The stretch of this target that the binder covers is mostly greasy: a shallow groove between helices, lined with leucine, valine, isoleucine and methionine. A tyrosine-bearing loop sits at one end, with acidic side chains close by, and basic side chains lie towards the other. The target is a sigma factor 70 region 4 type 2 domain-containing protein from Flavobacteriales; in bacteria, region 4 of such factors typically helps recognize promoter DNA. The binder is a small helical protein.

Target sequence: MKDQQKEFLALYESIHESFARFCHARAYGLMDPEDLISESVLKALEKFNQLRDKTAFLSFMFSIAKNIVNSKYRRLKFKGDYNEANAHRIPYEGLDAEMRYDVTVLYEALNQLSTKEKEAIILFEISGFSIKEVAKIQNSGESAVKQRLKRGRENLAKQFKSDQLEHETIGTRSSILMSMFL

Starting binder: MKKSDSELLRELRRLLEEIREREDEGDDDVEDIISEIRDLRDQASPEAYVFFNAIIIPFSLFR

This is the structural model for those sequences.
Amino acid sequence: MKDQQKEFLALYESIHESFARFCHARAYGLMDPEDLISESVLKALEKFNQLRDKTAFLSFMFSIAKNIVNSKYRRLKFKGDYNEANAHRIPYEGLDAEMRYDVTVLYEALNQLSTKEKEAIILFEISGFSIKEVAKIQNSGESAVKQRLKRGRENLAKQFKSDQLEHETIGTRSSILMSMFL
Amino acid sequence: MKKSDSELLRELRRLLEEIREREDEGDDDVEDIISEIRDLRDQASPEAYVFFNAIIIPFSLFR
Repeated sequence: MKDQQKEFLALYESIHESFARFCHARAYGLMDPEDLISESVLKALEKFNQLRDKTAFLSFMFSIAKNIVNSKYRRLKFKGDYNEANAHRIPYEGLDAEMRYDVTVLYEALNQLSTKEKEAIILFEISGFSIKEVAKIQNSGESAVKQRLKRGRENLAKQFKSDQLEHETIGTRSSILMSMFL
Repeated sequence: MKKSDSELLRELRRLLEEIREREDEGDDDVEDIISEIRDLRDQASPEAYVFFNAIIIPFSLFR
């Protein structure tokens, strides 16, 4: 109905940027983030009349996006066809190879985390949600989310240290970021 | 007037060179530069957000 579509769009508009940030981060290396966004919006619109509690709209949107990503991951794992060519490339003037590599380092480190840790980090650090909001999205207690974030940050730090040591002789990443970490 | 993502990324590149220059001089205090990078990020589209977070998130892990 037209009124349902207006209500959906109003709720979605308030979270669009945070949701899009999540999709861009979560889809990295798996699928085109714009496809994740559009598929999520379409599925959410189809199911919106089933959402009884509109205050749960945020959890509703993220559950749909997580299901799409998990389904994509299962298909790639089953076929063995995961590669960076499936990820959307961003053509920007002003990017150089080092900046593109910085992104690769971040997301490869994120991908080494458990799914719950990775998603908590993305929701909190990238999308900007509160601990309470992350807890609601992950269907967890706030204490569990805090512990998950702490462990996720520790594991990220280990990945950055390990990656810097592996590429120390190349020098590009280590001269900018590692001086700040060490 | 709203800056394009490309303009914001050129500013990021300049700020990264500034960090390198401070490091070369033995100055490890770059919090003001990271603050500028955060301001650029907050103007960026969701698509470009990642390039700023590739700097901001690692910095936050150790500071």

Two of the binder's helices did the touching. Helix 1 ran past the loop, with Leu9 against the target's Tyr92, Leu95 and Met99, and Arg13 in a salt bridge with the target's Asp96. Helix 3 filled the groove: Val50, Phe51, Ala54 and Ile57 faced the target's Val103, Leu106 and neighbors, while Leu61 and Phe62 reached the target's Arg153, Leu156 and Ala157.

All of this is modelled, poses and binding effects alike, and any of it could be wrong. Each mutant below is compared with the baseline, meaning the best design up to that point.

### Mutant 1: arginine 20 to lysine

Adding arginine 20 to lysine to the binder was predicted to make binding no different, so the baseline stayed put. Arg20, on helix 1, had formed a salt bridge with the target's Glu98 and rested on its Ile176. Lys20 kept the positive charge but held no steady contact. Elsewhere, the binder's Arg13 gained a hydrogen bond to the backbone of the target's Gly94, which may have made up for the loss.

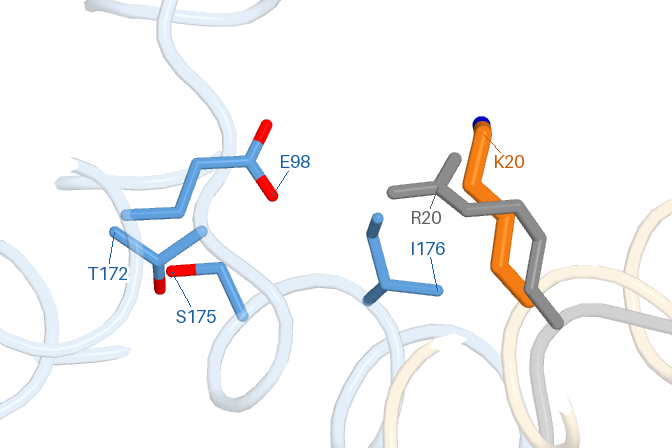
Arginine 20 to lysine, old side chain gray and new one orange, with the target's Glu98, Thr172, Ser175 and Ile176 in blue. Here and below, any dashes link polar atoms that lie close in one sampled model; a bond that most other predictions lack is treated as absent in the text.

### Mutant 2: isoleucine 55 to serine

Given isoleucine 55 to serine, the binder was predicted to bind the target worse, and the change was dropped. Ile55, on helix 3, had rested on the target's Leu177. Ser55 made only glancing contact there and with Met180. The Arg20 salt bridge to the target's Glu98 went too, as did the hydrogen bond from the backbone of Ser60 to the target's Arg153. A likely reason is that serine is too small and polar to replace a greasy side chain here.

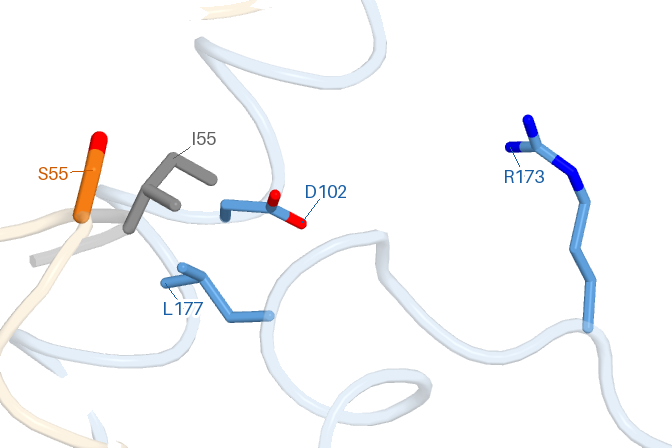
Isoleucine 55 to serine, with the target's Asp102, Arg173 and Leu177.

### Mutant 3: alanine 48 to phenylalanine

Binder with alanine 48 to phenylalanine: a comparable hit to the baseline, by prediction, and not carried forward. Ala48 had only brushed the target's Tyr92, and the much larger Phe48 found no steady contact at all. Around it, Val50 moved from the target's Val103 to Arg21, His24 and Ala25, while Leu9 let go of Met99 and Glu47 of Ile90. The new ring seems to have had no greasy surface to settle on, so its bulk bought nothing.

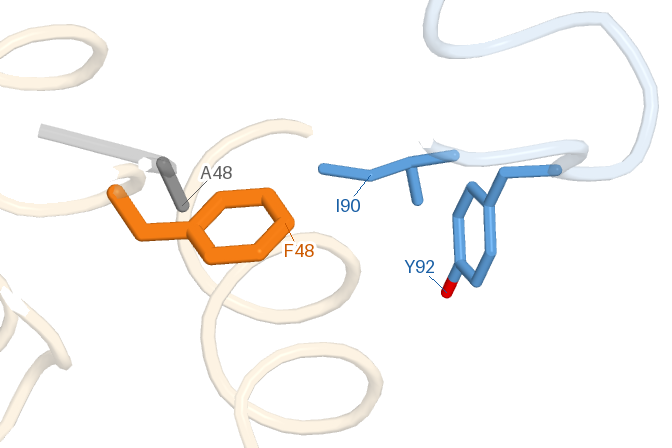
Alanine 48 to phenylalanine, with the target's Ile90 and Tyr92.

### Mutant 4: aspartate 5 to lysine

The complex between the target and the aspartate 5 to lysine variant was predicted to bind far less tightly than the baseline, which therefore stood. Asp5 sits near the start of helix 1 and had lain against the target's Tyr92. With Lys5 the model could not settle on a reliable arrangement of the two proteins, so there are no new contacts to read. The change reverses the charge, but the target's Glu93 is nearby and should, if anything, welcome a lysine. The contacts leave this result unexplained.

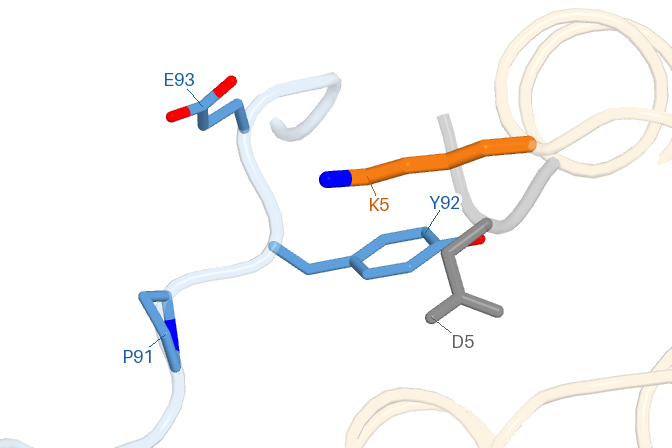
Aspartate 5 to lysine, with the target's Pro91, Tyr92 and Glu93.

### Mutant 5: alanine 54 to tyrosine

Predicted binding of this binder to the target, given alanine 54 to tyrosine, dropped, and the baseline was kept. Ala54, in the middle of helix 3, had touched the target's Asp102 and Val103. Tyr54 touched more: Val103, Leu106, Tyr107, Leu110 and Ile126. But the whole pose shifted, and Arg13 lost Met99, Glu47 lost Ile90 and Val50 lost Val103. Tyrosine was probably too big for a spot that suited alanine, so its own contacts came at its neighbors' expense.

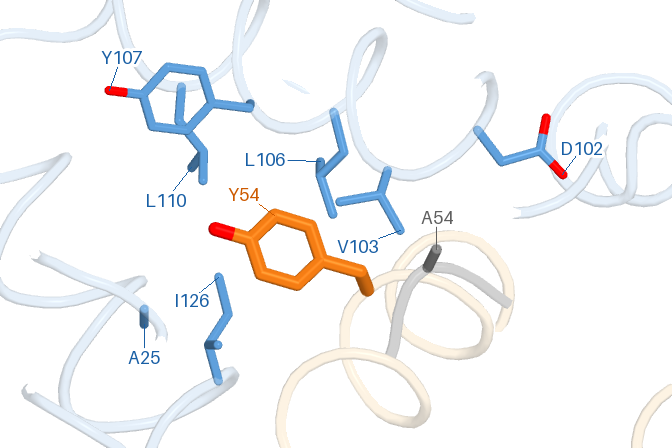
Alanine 54 to tyrosine, with the target's Ala25, Asp102, Val103, Leu106, Tyr107, Leu110 and Ile126.

### Mutant 6: aspartate 5 to leucine

Adding aspartate 5 to leucine to the binder was predicted to make binding much weaker, and the baseline did not move. This is the same helix 1 position as in mutant 4, beside the target's Tyr92, now with a greasy side chain in place of a charged one. Again the model gave no trustworthy placement. What lysine and leucine share is the loss of the acidic group, so that group may matter here, though without a dependable pose this is only an inference.

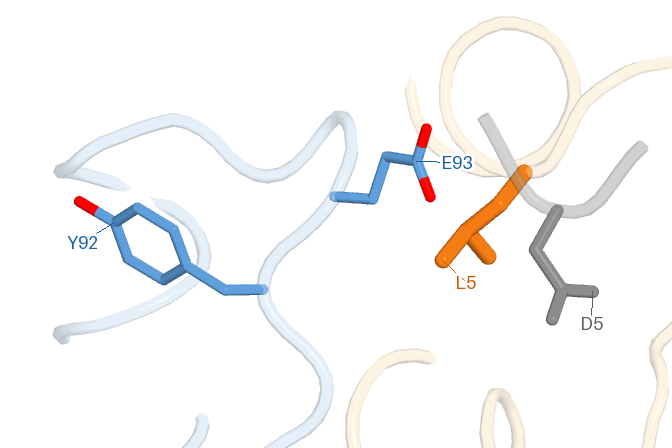
Aspartate 5 to leucine, with the target's Tyr92 and Glu93.

### Mutant 7: arginine 63 to phenylalanine

If the binder was given arginine 63 to phenylalanine, it was predicted to bind the target no differently, so the change was not kept. Arg63 is the last residue, in the loose tail after helix 3, and had no steady contact. Phe63 came to rest on the target's Phe181, one aromatic ring against another. That contact was apparently worth little by itself, perhaps because a chain end is mobile.

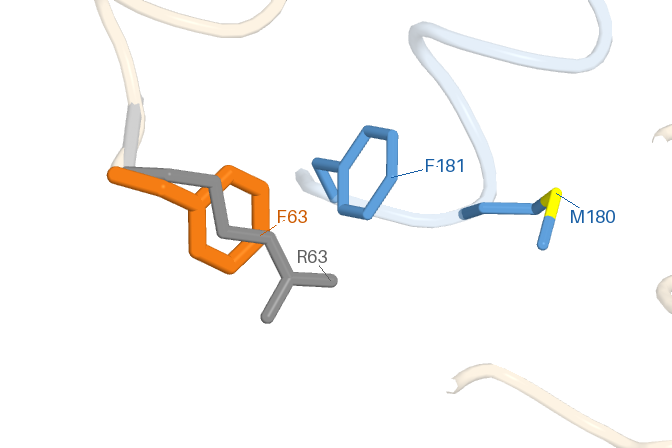
Arginine 63 to phenylalanine, with the target's Met180 and Phe181.

### Mutant 8: arginine 63 to tyrosine

Binder with arginine 63 to tyrosine: again a comparable hit to the baseline in the predictions, which left the baseline as it was. Tyr63 had no steady contact of its own, just like the arginine. Small gains appeared elsewhere: Arg13 hydrogen-bonded to the backbone of the target's Gly94, Ser60 hydrogen-bonded to its Arg153, and Leu61 reached its Ala157. None of this moved the prediction, and the contacts don't say why.

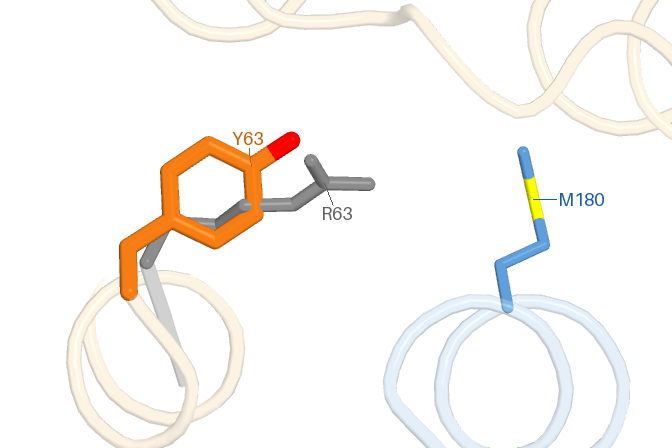
Arginine 63 to tyrosine, with the target's Met180.

### Mutant 9: proline 46 to leucine

The complex between the target and the proline 46 to leucine variant was predicted to bind less tightly than the baseline, so proline stayed. Pro46, near the start of helix 3, had touched the target's Glu17, Ala20 and Arg21. Leu46 kept Glu17 and Arg21 but lost Ala20. Val50 also left Val103 for Ala25 and Ile126, and Leu9 came off Met99. Leucine is just as greasy but more flexible, so proline's rigidity may be what helped.

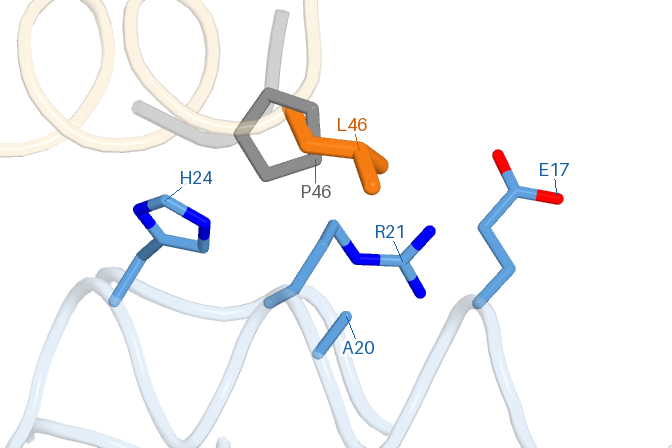
Proline 46 to leucine, with the target's Glu17, Ala20, Arg21 and His24.

### Mutant 10: tyrosine 49 to phenylalanine

Predicted binding of this binder to the target, given tyrosine 49 to phenylalanine, stayed level, and the change was not carried forward. Tyr49, on helix 3, had lain against the target's Arg21, and Phe49 did the same. The pose shifted: Val50 gained Arg21 and His24, while Arg20 lost its salt bridge with Glu98 and Leu9 lost Met99. The two side chains differ only by a hydroxyl, which seems to do little here; the aromatic ring was kept.

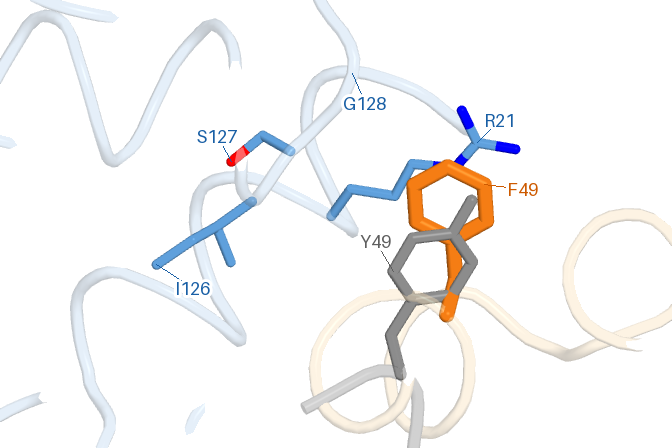
Tyrosine 49 to phenylalanine, with the target's Arg21, Ile126, Ser127 and Gly128.

### Mutant 11: proline 46 to histidine

Adding proline 46 to histidine to the binder was predicted to make binding far weaker, and the baseline held. In place of the proline that had touched the target's Glu17, Ala20 and Arg21, His46 left the model without a dependable pose. Histidine is more polar than proline and lacks its rigidity. The second point also holds for the leucine of mutant 9, so it is the better guess at a common cause.

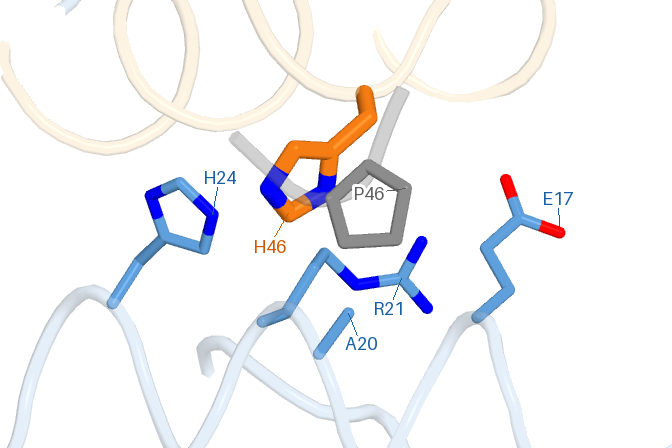
Proline 46 to histidine, with the target's Glu17, Ala20, Arg21 and His24.

### Mutant 12: arginine 63 to histidine

Given arginine 63 to histidine, the binder was predicted to bind the target better, and this mutant became the new baseline. His63 rested on the target's Phe181, where Arg63 had touched nothing steadily. Arg13 also gained a hydrogen bond to the backbone of the target's Gly94, and Leu61 reached its Ala157. Yet Phe63 had found Phe181 too, and Tyr63 had come with both of the other gains, each without benefit. The contacts therefore don't explain why histidine did better.

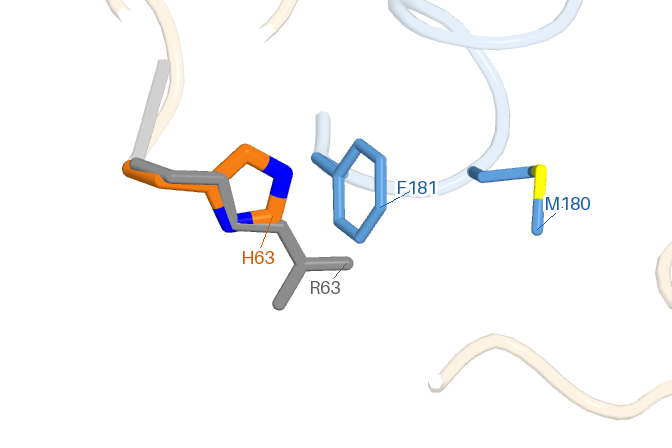
Arginine 63 to histidine, with the target's Met180 and Phe181.

### Mutant 13: isoleucine 57 to phenylalanine

Binder with isoleucine 57 to phenylalanine, on top of His63: a stronger hit than the baseline, as predicted, and so the next baseline. Ile57, on helix 3, had touched the target's Leu106 and Ile126. Phe57 kept both and added Ile121, Glu125, Arg153 and Leu156. The pose shifted, and Arg13 now formed salt bridges with both Asp96 and Glu98, giving up its hydrogen bond to Gly94. The likeliest reason is size: the larger, still greasy ring filled more of the groove.

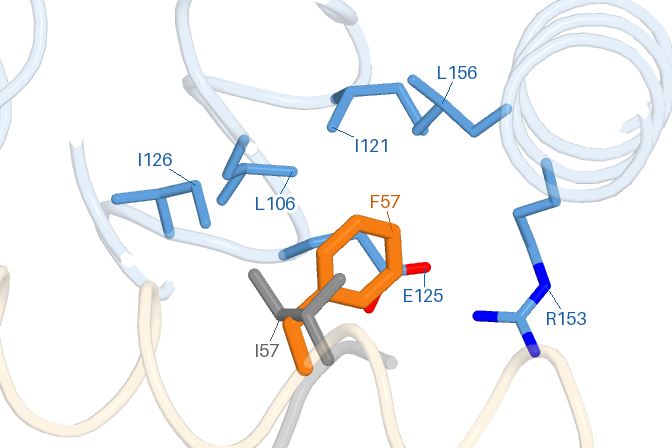
Isoleucine 57 to phenylalanine, with the target's Leu106, Ile121, Glu125, Ile126, Arg153 and Leu156.

### Mutant 14: phenylalanine 62 to asparagine

The complex between the target and the phenylalanine 62 to asparagine variant was predicted to bind as tightly as the baseline, which was kept. Phe62, near the end of helix 3, had covered the target's Ala157, Phe160 and Lys161. Asn62 gave those up for a hydrogen bond to the backbone of the target's Met180. That polar contact may have offset the lost greasy one.

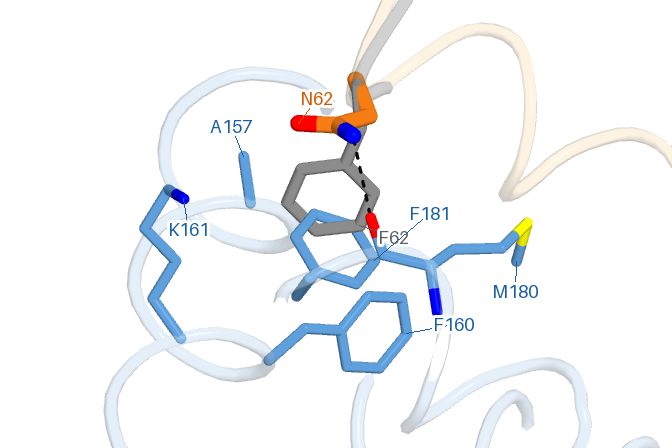
Phenylalanine 62 to asparagine, with the target's Ala157, Phe160, Lys161, Met180 and Phe181.

### Mutant 15: isoleucine 55 to leucine

Predicted binding of this binder to the target, given isoleucine 55 to leucine, stayed level, so isoleucine remained. In the shifted pose Ile55 sat against the target's Met99 and Val103, and Leu55 touched the same pair. Phe59 also picked up Met180. Leucine and isoleucine are alike in size and greasiness, which fits the result.

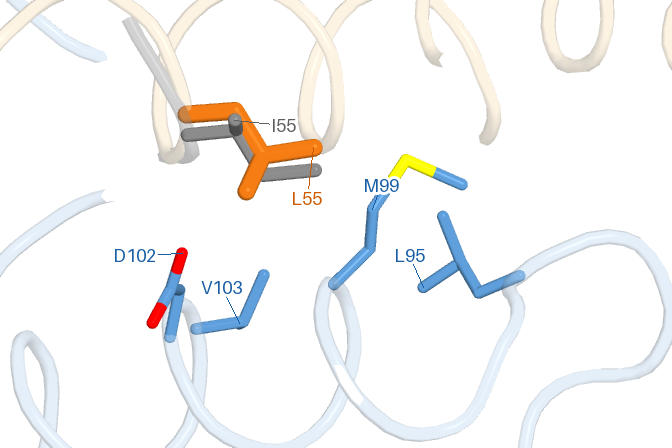
Isoleucine 55 to leucine, with the target's Leu95, Met99, Asp102 and Val103.

### Where it ended up

The best design was the starting binder with arginine 63 to histidine and isoleucine 57 to phenylalanine, predicted to bind far better than the start.

Final binder: MKKSDSELLRELRRLLEEIREREDEGDDDVEDIISEIRDLRDQASPEAYVFFNAIIFPFSLFH

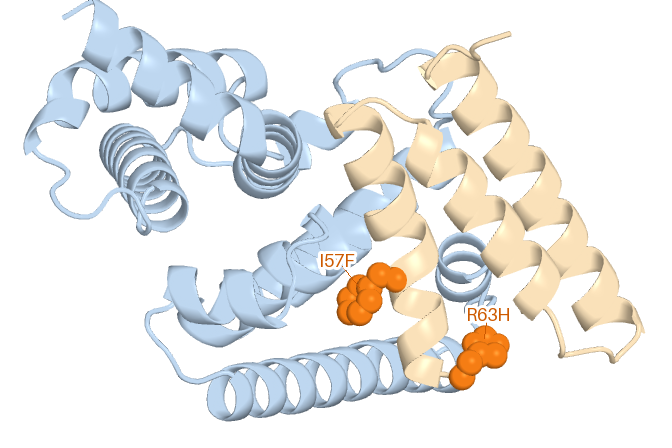
The whole final complex, target pale blue and binder pale orange, with the side chains that differ from the start as orange spheres.

### What this target wants from a binder

The predictions favor a helix that fills the groove with greasy side chains of the right size. Position 57 is the clearest case: a large aromatic there reached the target's Leu106, Ile121, Ile126 and Leu156. Position 55 wants a branched greasy side chain, isoleucine or leucine, and not serine. Position 54 is better left as alanine, since tyrosine disturbed its neighbors.

At the edges, the predictions favor proline at 46, against the target's Ala20 and Arg21, and aspartate at 5, by its Tyr92. Both replacements tried at each were predicted to hurt, though the reasons are less certain. An aromatic at 49 suits the target's Arg21, with or without the hydroxyl. Arg13 is well placed for the acidic Asp96 and Glu98, but it was never changed, so its worth is inferred from contacts alone.

Other positions looked forgiving: lysine at 20, phenylalanine at 48 and asparagine at 62 changed little. At 63 histidine was favored over arginine, phenylalanine and tyrosine, for no clear reason. The things to avoid are small polar residues facing the groove, bulk where alanine already fits, and judging a change by its new contacts alone.